User: The target is an exosome protein from Caldiarchaeum subterraneum.

Target sequence: MLKLVKLTCRTHVYSTENIEKVKKAVKNILGENILPSSKTSLTGHFGDNITVLEYVGENPDQVGEIFKRVVARVGMSVVGVEERGGGGGKLHIRLDKQKAYLGEVAAEDIDPIKLEFTYVGDWREALKWQSIT

Starting minibinder: QAIVDWEVFFNLALENPKAFQGEISILLRKIDKYPKDEVKIFLELLEKNKSKLPVEGLDEIIKEKKKYVEQ

The two are predicted to dock like this:
């Protein structure tokens, strides 16, 4: 049994990037039912602004659907697993911002859209959702 | 279509080249994730401005990426 109970999606928007395009990239990953979001400003190394976009989902049906859809495209081999005692933990997926804007779901560690799922149960159950291609 | 505005990127980088050295390096590592049309635009601007940018080996990188986009 595996249940995804929370999603935090976080990404950066640099001063060289169009924020509406980055929001669209995130929307392409999360789907049309937009999760509640927030925006935080950071000061970059050289005084430039970096915007942090964060989306939080707490509806397990919605969160689970997003997870299944993403895993179906990128597979479980790119999923970071953080197990906790007590039958749960965190699952981490990092996706390419530029490819997401184009409608593609691809793993990328550099400047990603970062997905953090909180789960209960056995994460190995997710292997049944991945696409083998 | 690119999430980075190439003219804004180069305007900022040329105004403060050392400050943007890291961001140029990041883009060079990820540029293959962009559509070939966008990569062509980026490479043209990069070649035009390479003498003003603090990145070594740009000629070889430009040559390599040009081959990629022409396939």
């Amino acid at each position: 049994m595996l249940k995804l109970v929370k999603l935090t999606c976080r990404t950066h928007v640099y001063s060289t990037e169009n924020i509406e395009k980055v929001k669209k990239a995130v929307k392409n990953i999360l789907g049309e039912n937009i999760l509640p979001s927030s925006k935080t400003s950071l000061t970059g190394h050289f005084g430039d602004n970096i915007t942090v976009l964060e989306y939080v989902g707490e509806n397990p049906d919605q969160v689970g659907e997003i997870f299944k859809r993403v895993v179906a495209r990128v597979g479980m081999s790119v999923v970071g697993v953080e197990e906790r005692g007590g039958g749960g933990g965190k699952l981490h997926i990092r996706l390419d911002k530029q490819k997401a804007y184009l409608g593609e779901v691809a793993a990328e560690d550099i400047d990603p859209i970062k997905l953090e799922f909180t789960y209960v149960g056995d994460w190995r159950e997710a292997l049944k959702w991945q696409s083998i291609t | 279509q690119a999430i980075v505005d190439w003219e804004v990127f180069f305007n900022l980088a040329l105004e403060n080249p050392k400050a943007f050295q890291g961001e140029i390096s990041i883009l060079l590592r990820k540029i293959d994730k962009y559509p070939k049309d966008e990569v062509k635009i980026f490479l043209e601007l990069l070649e035009k401005n390479k003498s003003k940018l603090p990145v070594e080996g740009l000629d070889e990188i430009i040559k390599e990426k040009k081959k990629y986009v022409e396939q």

Expert: All structures and outcomes here are computed predictions, and none is an experimental measurement.

User: What does V8->A do to the starting binder?

Expert: It is predicted to weaken binding, so the starting design remains the reference. V8, in the first helix, only grazes target S15 and T16. The alanine variant has no reliable pose, and such light contact doesn't readily explain the loss.

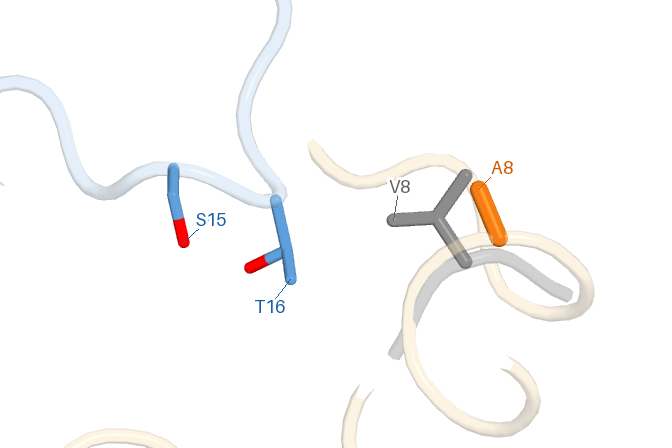
V8->A beside target S15 and T16, with the old side chain gray, the new one orange and target residues blue. The close-ups each come from a single predicted structure, whose polar contacts are dashed; the text follows the consensus of the predictions, so the two can differ.

User: What about Y34->F/P35->V?

Expert: This variant comes out behind in the prediction. In the loop after the binder's second helix, Y34 rests against target Q98 and P35 against target L102. Losing a hydroxyl or proline's rigidity might disturb that loop, but the new pose is too uncertain to tell.

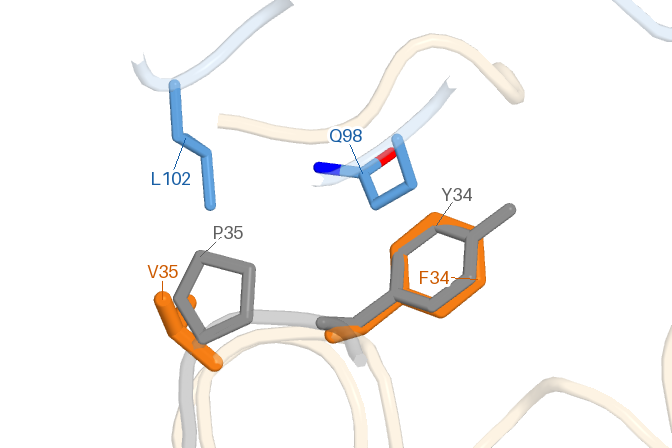
Y34->F/P35->V near target Q98 and L102.

User: And E23->P/R29->L/K30->R, in the second helix?

Expert: Predicted binding is weaker. In the reference, binder E23 lies near the like-charged target D48, R29 and K30 touch target I110, and K30 also meets target E108. No dependable pose emerges for the variant. Proline may disrupt the helix, though its effect isn't isolated.

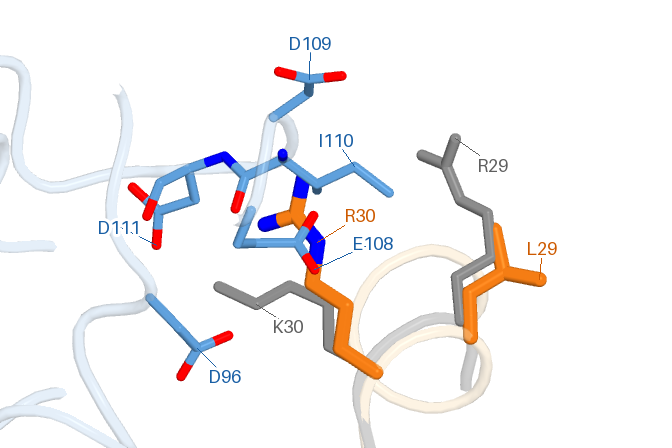
R29->L/K30->R near target E108 and I110, with the variant overlaid on the reference pose.

User: What happens with K33->S?

Expert: It is predicted to strengthen binding greatly and becomes the reference. K33, at the end of the second helix, forms salt bridges with target D96 and E108 but also lies against the positive target K99. Serine gives up those bridges, hydrogen bonds to D96 and nestles against target Q98 and K99. A small polar side chain apparently fits this spot better than a long charged one.

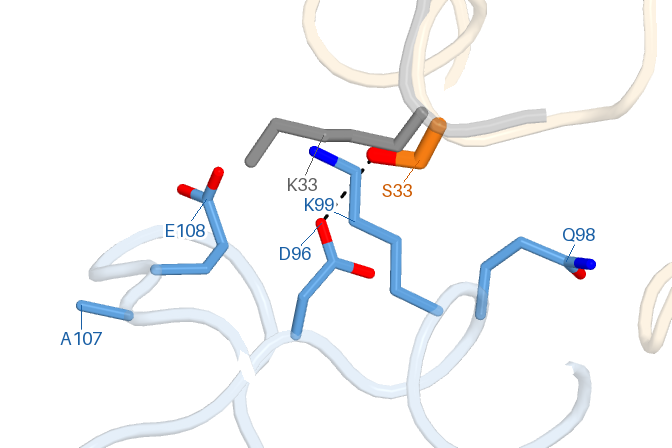
K33->S among target D96, Q98, K99 and E108.

User: Next is F9->M/E23->Q.

Expert: The pair comes out ahead in the prediction and is carried forward. Methionine keeps phenylalanine's contact with target T16. Glutamine stays against target Y14, removes the negative charge near target D48 and hydrogen bonds to T16. Binder N16 and K18 also pick up target F46, although P35 leaves target L102. Relief of repulsion is a plausible cause, but neither substitution is tested alone.

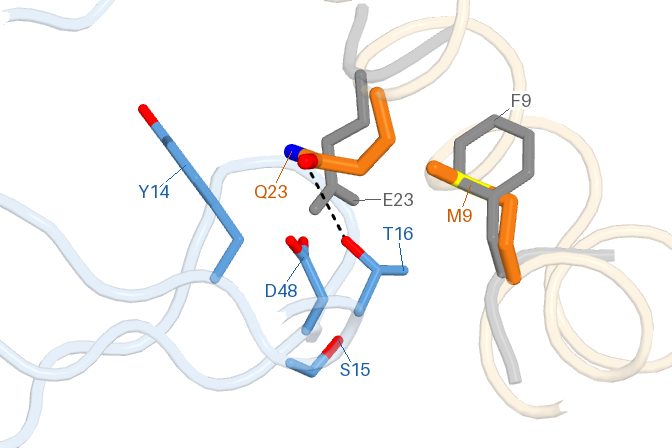
F9->M/E23->Q near target Y14, T16 and D48.

User: How does I3->R/D5->Y fare?

Expert: Predicted binding is much weaker, and the pose becomes unreliable. Binder I3, in the N-terminal loop, sits among target E17, K21, V22, K97, Q98 and Y101. Its backbone pairs with that of target N18, as binder D5's does with target T16. Arginine would bring positive charge between lysines, while tyrosine could unsettle the backbone pairing.

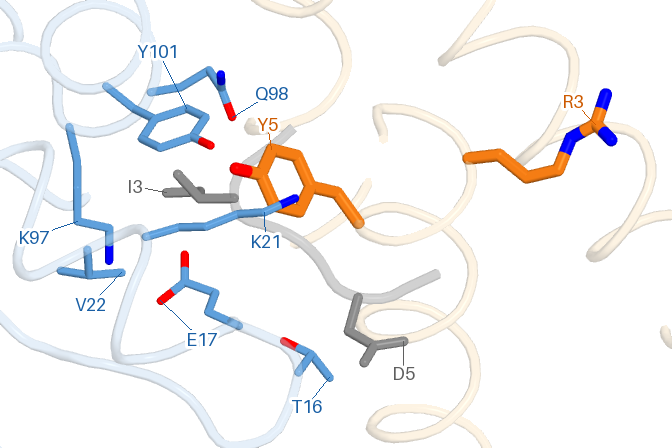
I3->R/D5->Y near target T16, K21, K97 and Y101, with the variant superimposed on the reference pose.

User: What about M9->L/L45->K/P54->A?

Expert: These are predicted to weaken binding. Leucine still touches target T16, and binder positions 45 and 54 make no lasting target contact before or after. Yet binder N16 and K18 lose target F46, and A19 loses target D48. An indirect change in the binder's shape may be responsible.

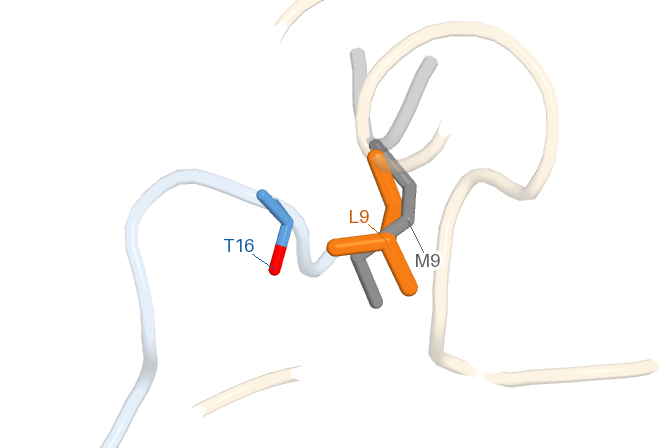
M9->L beside target T16.

User: And Q23->N/I26->W/S33->L?

Expert: The variant falls far behind in the prediction. The shorter asparagine loses target Y14 and T16, and tryptophan loses isoleucine's contact with target D111. Leucine keeps target Q98 but cannot make serine's hydrogen bond to target D96. The contacts with target F46 go too. With losses all along the second helix, no single substitution can be blamed.

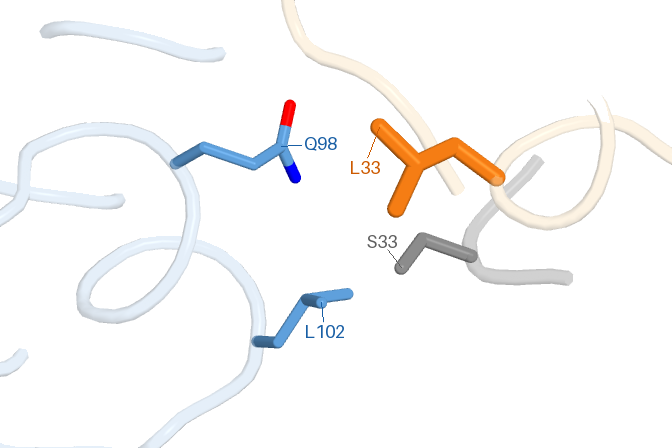
S33->L near target Q98 and L102, with the reference binder overlaid on the new pose.

User: What does A2->L/I3->Y do?

Expert: It is predicted to weaken binding sharply. Leucine touches target Q98, but alanine's backbone hydrogen bond to target K21 is gone. Tyrosine keeps isoleucine's neighbours and adds a hydrogen bond to target E17, yet the backbone pairings with target N18 and T16 both disappear. The extra bulk may push the binder's loop out of position.

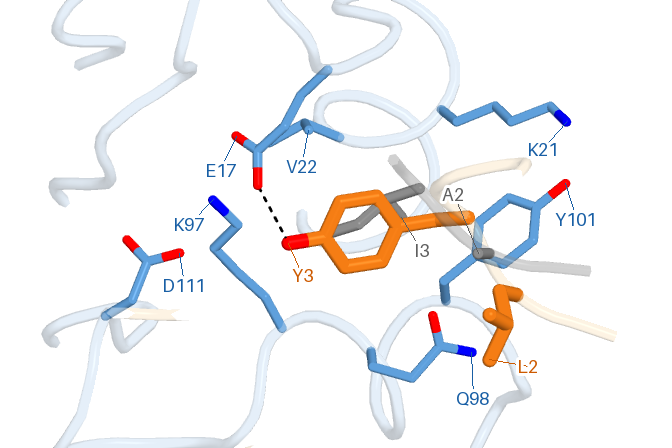
A2->L/I3->Y among target E17, K21, Q98 and Y101.

User: How about A2->S/D5->Y?

Expert: Predicted binding is far weaker. The reference has backbone hydrogen bonds from binder A2 to target K21 and from D5 to target T16, whereas the variant has no trustworthy pose. Both variants containing D5->Y fare badly, which casts suspicion on it without isolating it.

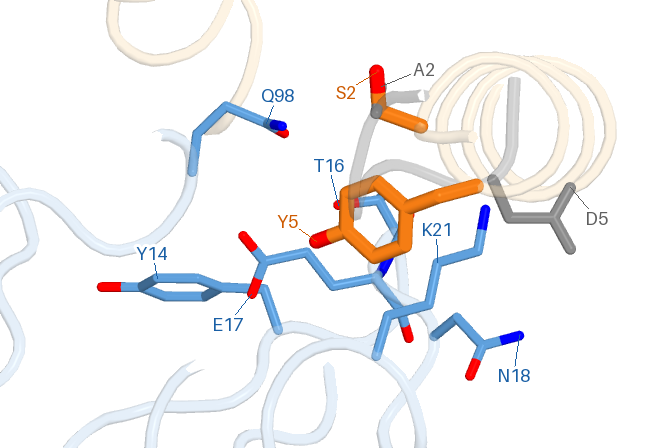
A2->S/D5->Y near target T16, K21 and Q98, with the variant placed on the reference pose.

User: Next is I3->V/M9->A/N16->T.

Expert: This comes out well behind in the prediction. Valine keeps the backbone hydrogen bonds but no longer packs against target K97 and Q98. Alanine still touches target T16, though binder V8 loses it. Threonine at binder position 16 drops the hydrogen bond to the backbone of target F46. New bonds from binder Q23 to target S15 and D48 apparently don't compensate.

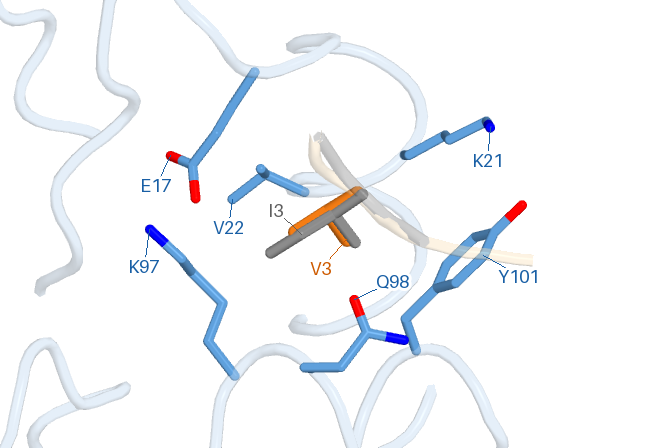
I3->V among target K21, V22, K97, Q98 and Y101.

User: And A2->S/G22->T/K65->L?

Expert: Predicted binding is stronger, and this becomes the reference. Serine keeps the backbone bond to target K21 and adds a hydrogen bond to target Q98, while binder Q1 gains contact with target Y101. Threonine, in the second helix, just brushes target F46, and position 65, in the fourth, has no stable target contact. Binder Q23 loses its bond to target T16. A better-secured N-terminus could explain the gain, but the three substitutions share the credit.

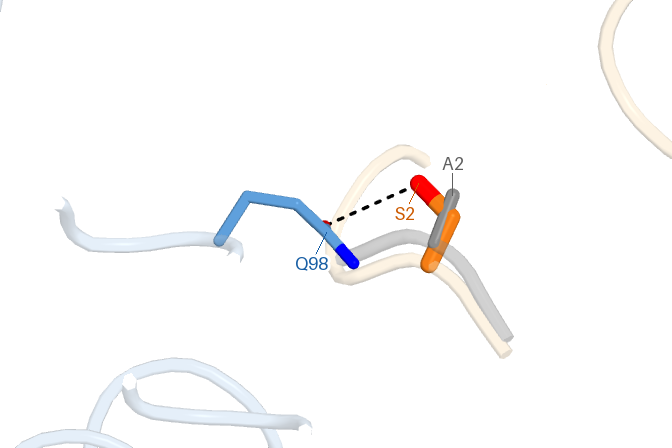
A2->S beside target Q98.

User: What happens with R29->E?

Expert: Predicted binding is essentially unchanged, so the reference stays. Glutamate lies against target I110 as arginine does, although binder Q1 slips off target Y101. Charge seems to matter little here, perhaps because the contact uses the side chain's carbon stem.

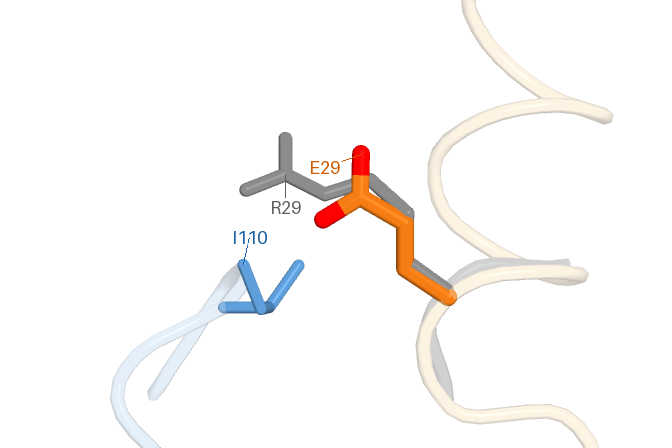
R29->E beside target I110.

User: What about Q1->K/Q23->M?

Expert: The variant comes out level in the prediction and isn't kept. Lysine retains the backbone bond to target Q98 but loses target Y101. Methionine rests on target Y14 like glutamine, suggesting that position 23 can do without a polar tip.

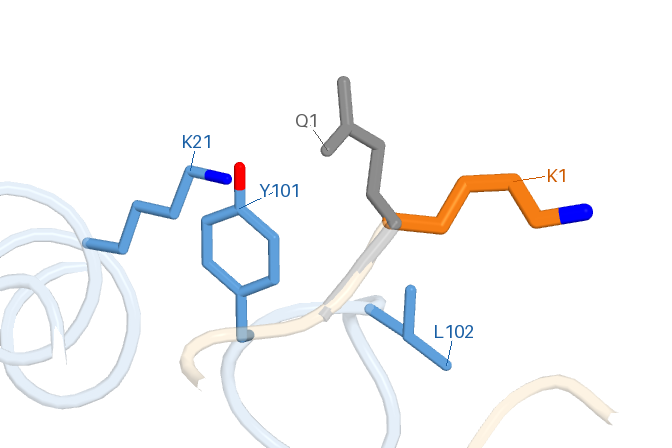
Q1->K near target K21, Y101 and L102.

User: How does K30->F fare?

Expert: It is predicted to weaken binding severely. Binder K30 lies against target E108, hydrogen bonds to the backbone of target I110 and D111, and forms a salt bridge with D111. Phenylalanine can make none of those bonds and only skims the area. Binder S2 and S33 also lose their side-chain hydrogen bonds. This acidic loop appears to need lysine's charged tip.

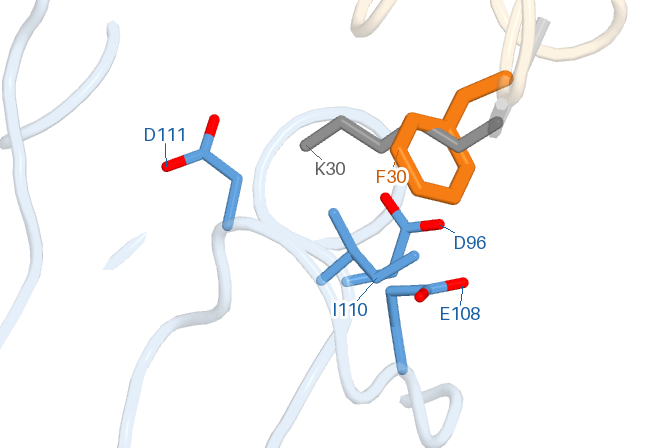
K30->F near target D96, E108, I110 and D111.

User: And Q1->E/S33->K/L65->K?

Expert: Predicted binding is much weaker. Glutamate gains a salt bridge with target K21 and a hydrogen bond to target Y101, and position 65 still has no steady contact. Lysine at 33 regains its bridge to target E108 but loses serine's bond to target D96 and contact with target Q98. Since K33->S alone gives a large predicted gain, its reversal is the likeliest cause, despite the added salt bridges.

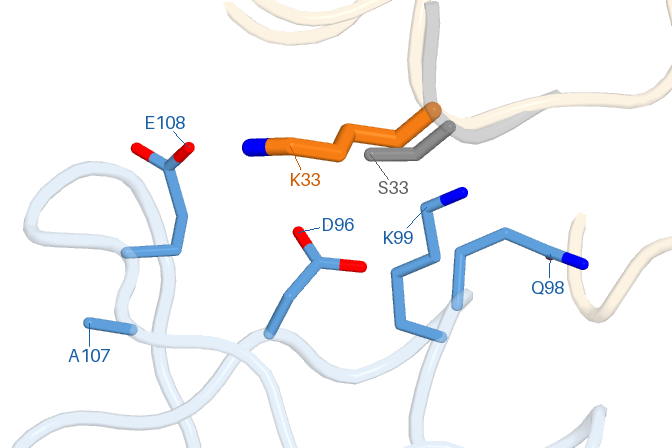
S33->K among target D96, Q98, K99 and E108.

User: What does Q1->Y/V4->A/K18->E do?

Expert: It comes out behind in the prediction. Tyrosine keeps the backbone bond to target Q98 but loses target Y101. Alanine grazes target T16 and E17 like valine, and glutamate touches target F46 like lysine. Binder S2 and S33 lose their side-chain bonds to target Q98 and D96, which may matter, though the contacts don't show which substitution is responsible.

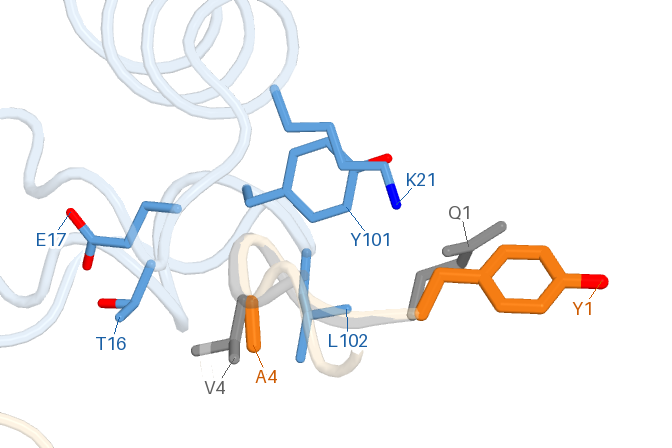
Q1->Y/V4->A near target T16, E17 and Y101.

User: Which design is best overall?

Expert: The best carries A2->S/F9->M/G22->T/E23->Q/K33->S/K65->L. Its predicted binding is far stronger than the starting design's, and its interface is modelled with confidence.

Final sequence: QSIVDWEVMFNLALENPKAFQTQISILLRKIDSYPKDEVKIFLELLEKNKSKLPVEGLDEIIKELKKYVEQ

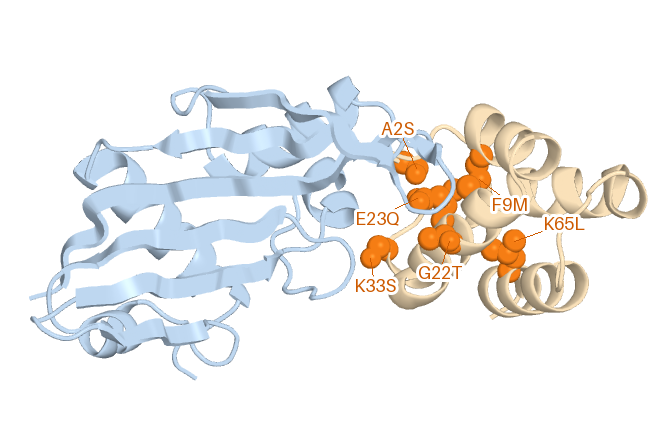
The final complex, with the target pale blue, the binder pale orange and side chains that differ from the start as orange spheres.

User: What does this target want from a binder?

Expert: The predictions favor an N-terminal loop held by backbone hydrogen bonds to target T16, N18, K21 and Q98. Binder I3 supplies a medium-sized hydrophobic side chain among target K21, V22, K97, Q98 and Y101, flanked by a small S2 and by D5. Binder V8 and M9 cover target T16, while binder N16 and K18 engage target F46.

Along the second helix, they favor lysine at 30 for the acidic loop around target D111, and serine at 33 for a short hydrogen bond to target D96. These two have the clearest support from single substitutions. A long neutral side chain seems to suit position 23, between target Y14 and D48, while position 29 accepts either charge.

The predictions argue against phenylalanine at 30, lysine at 33 and alanine at 8. Less certainly, because other substitutions accompany them, they also disfavor replacing I3, tyrosine at 5, proline at 23 and leucine at 33.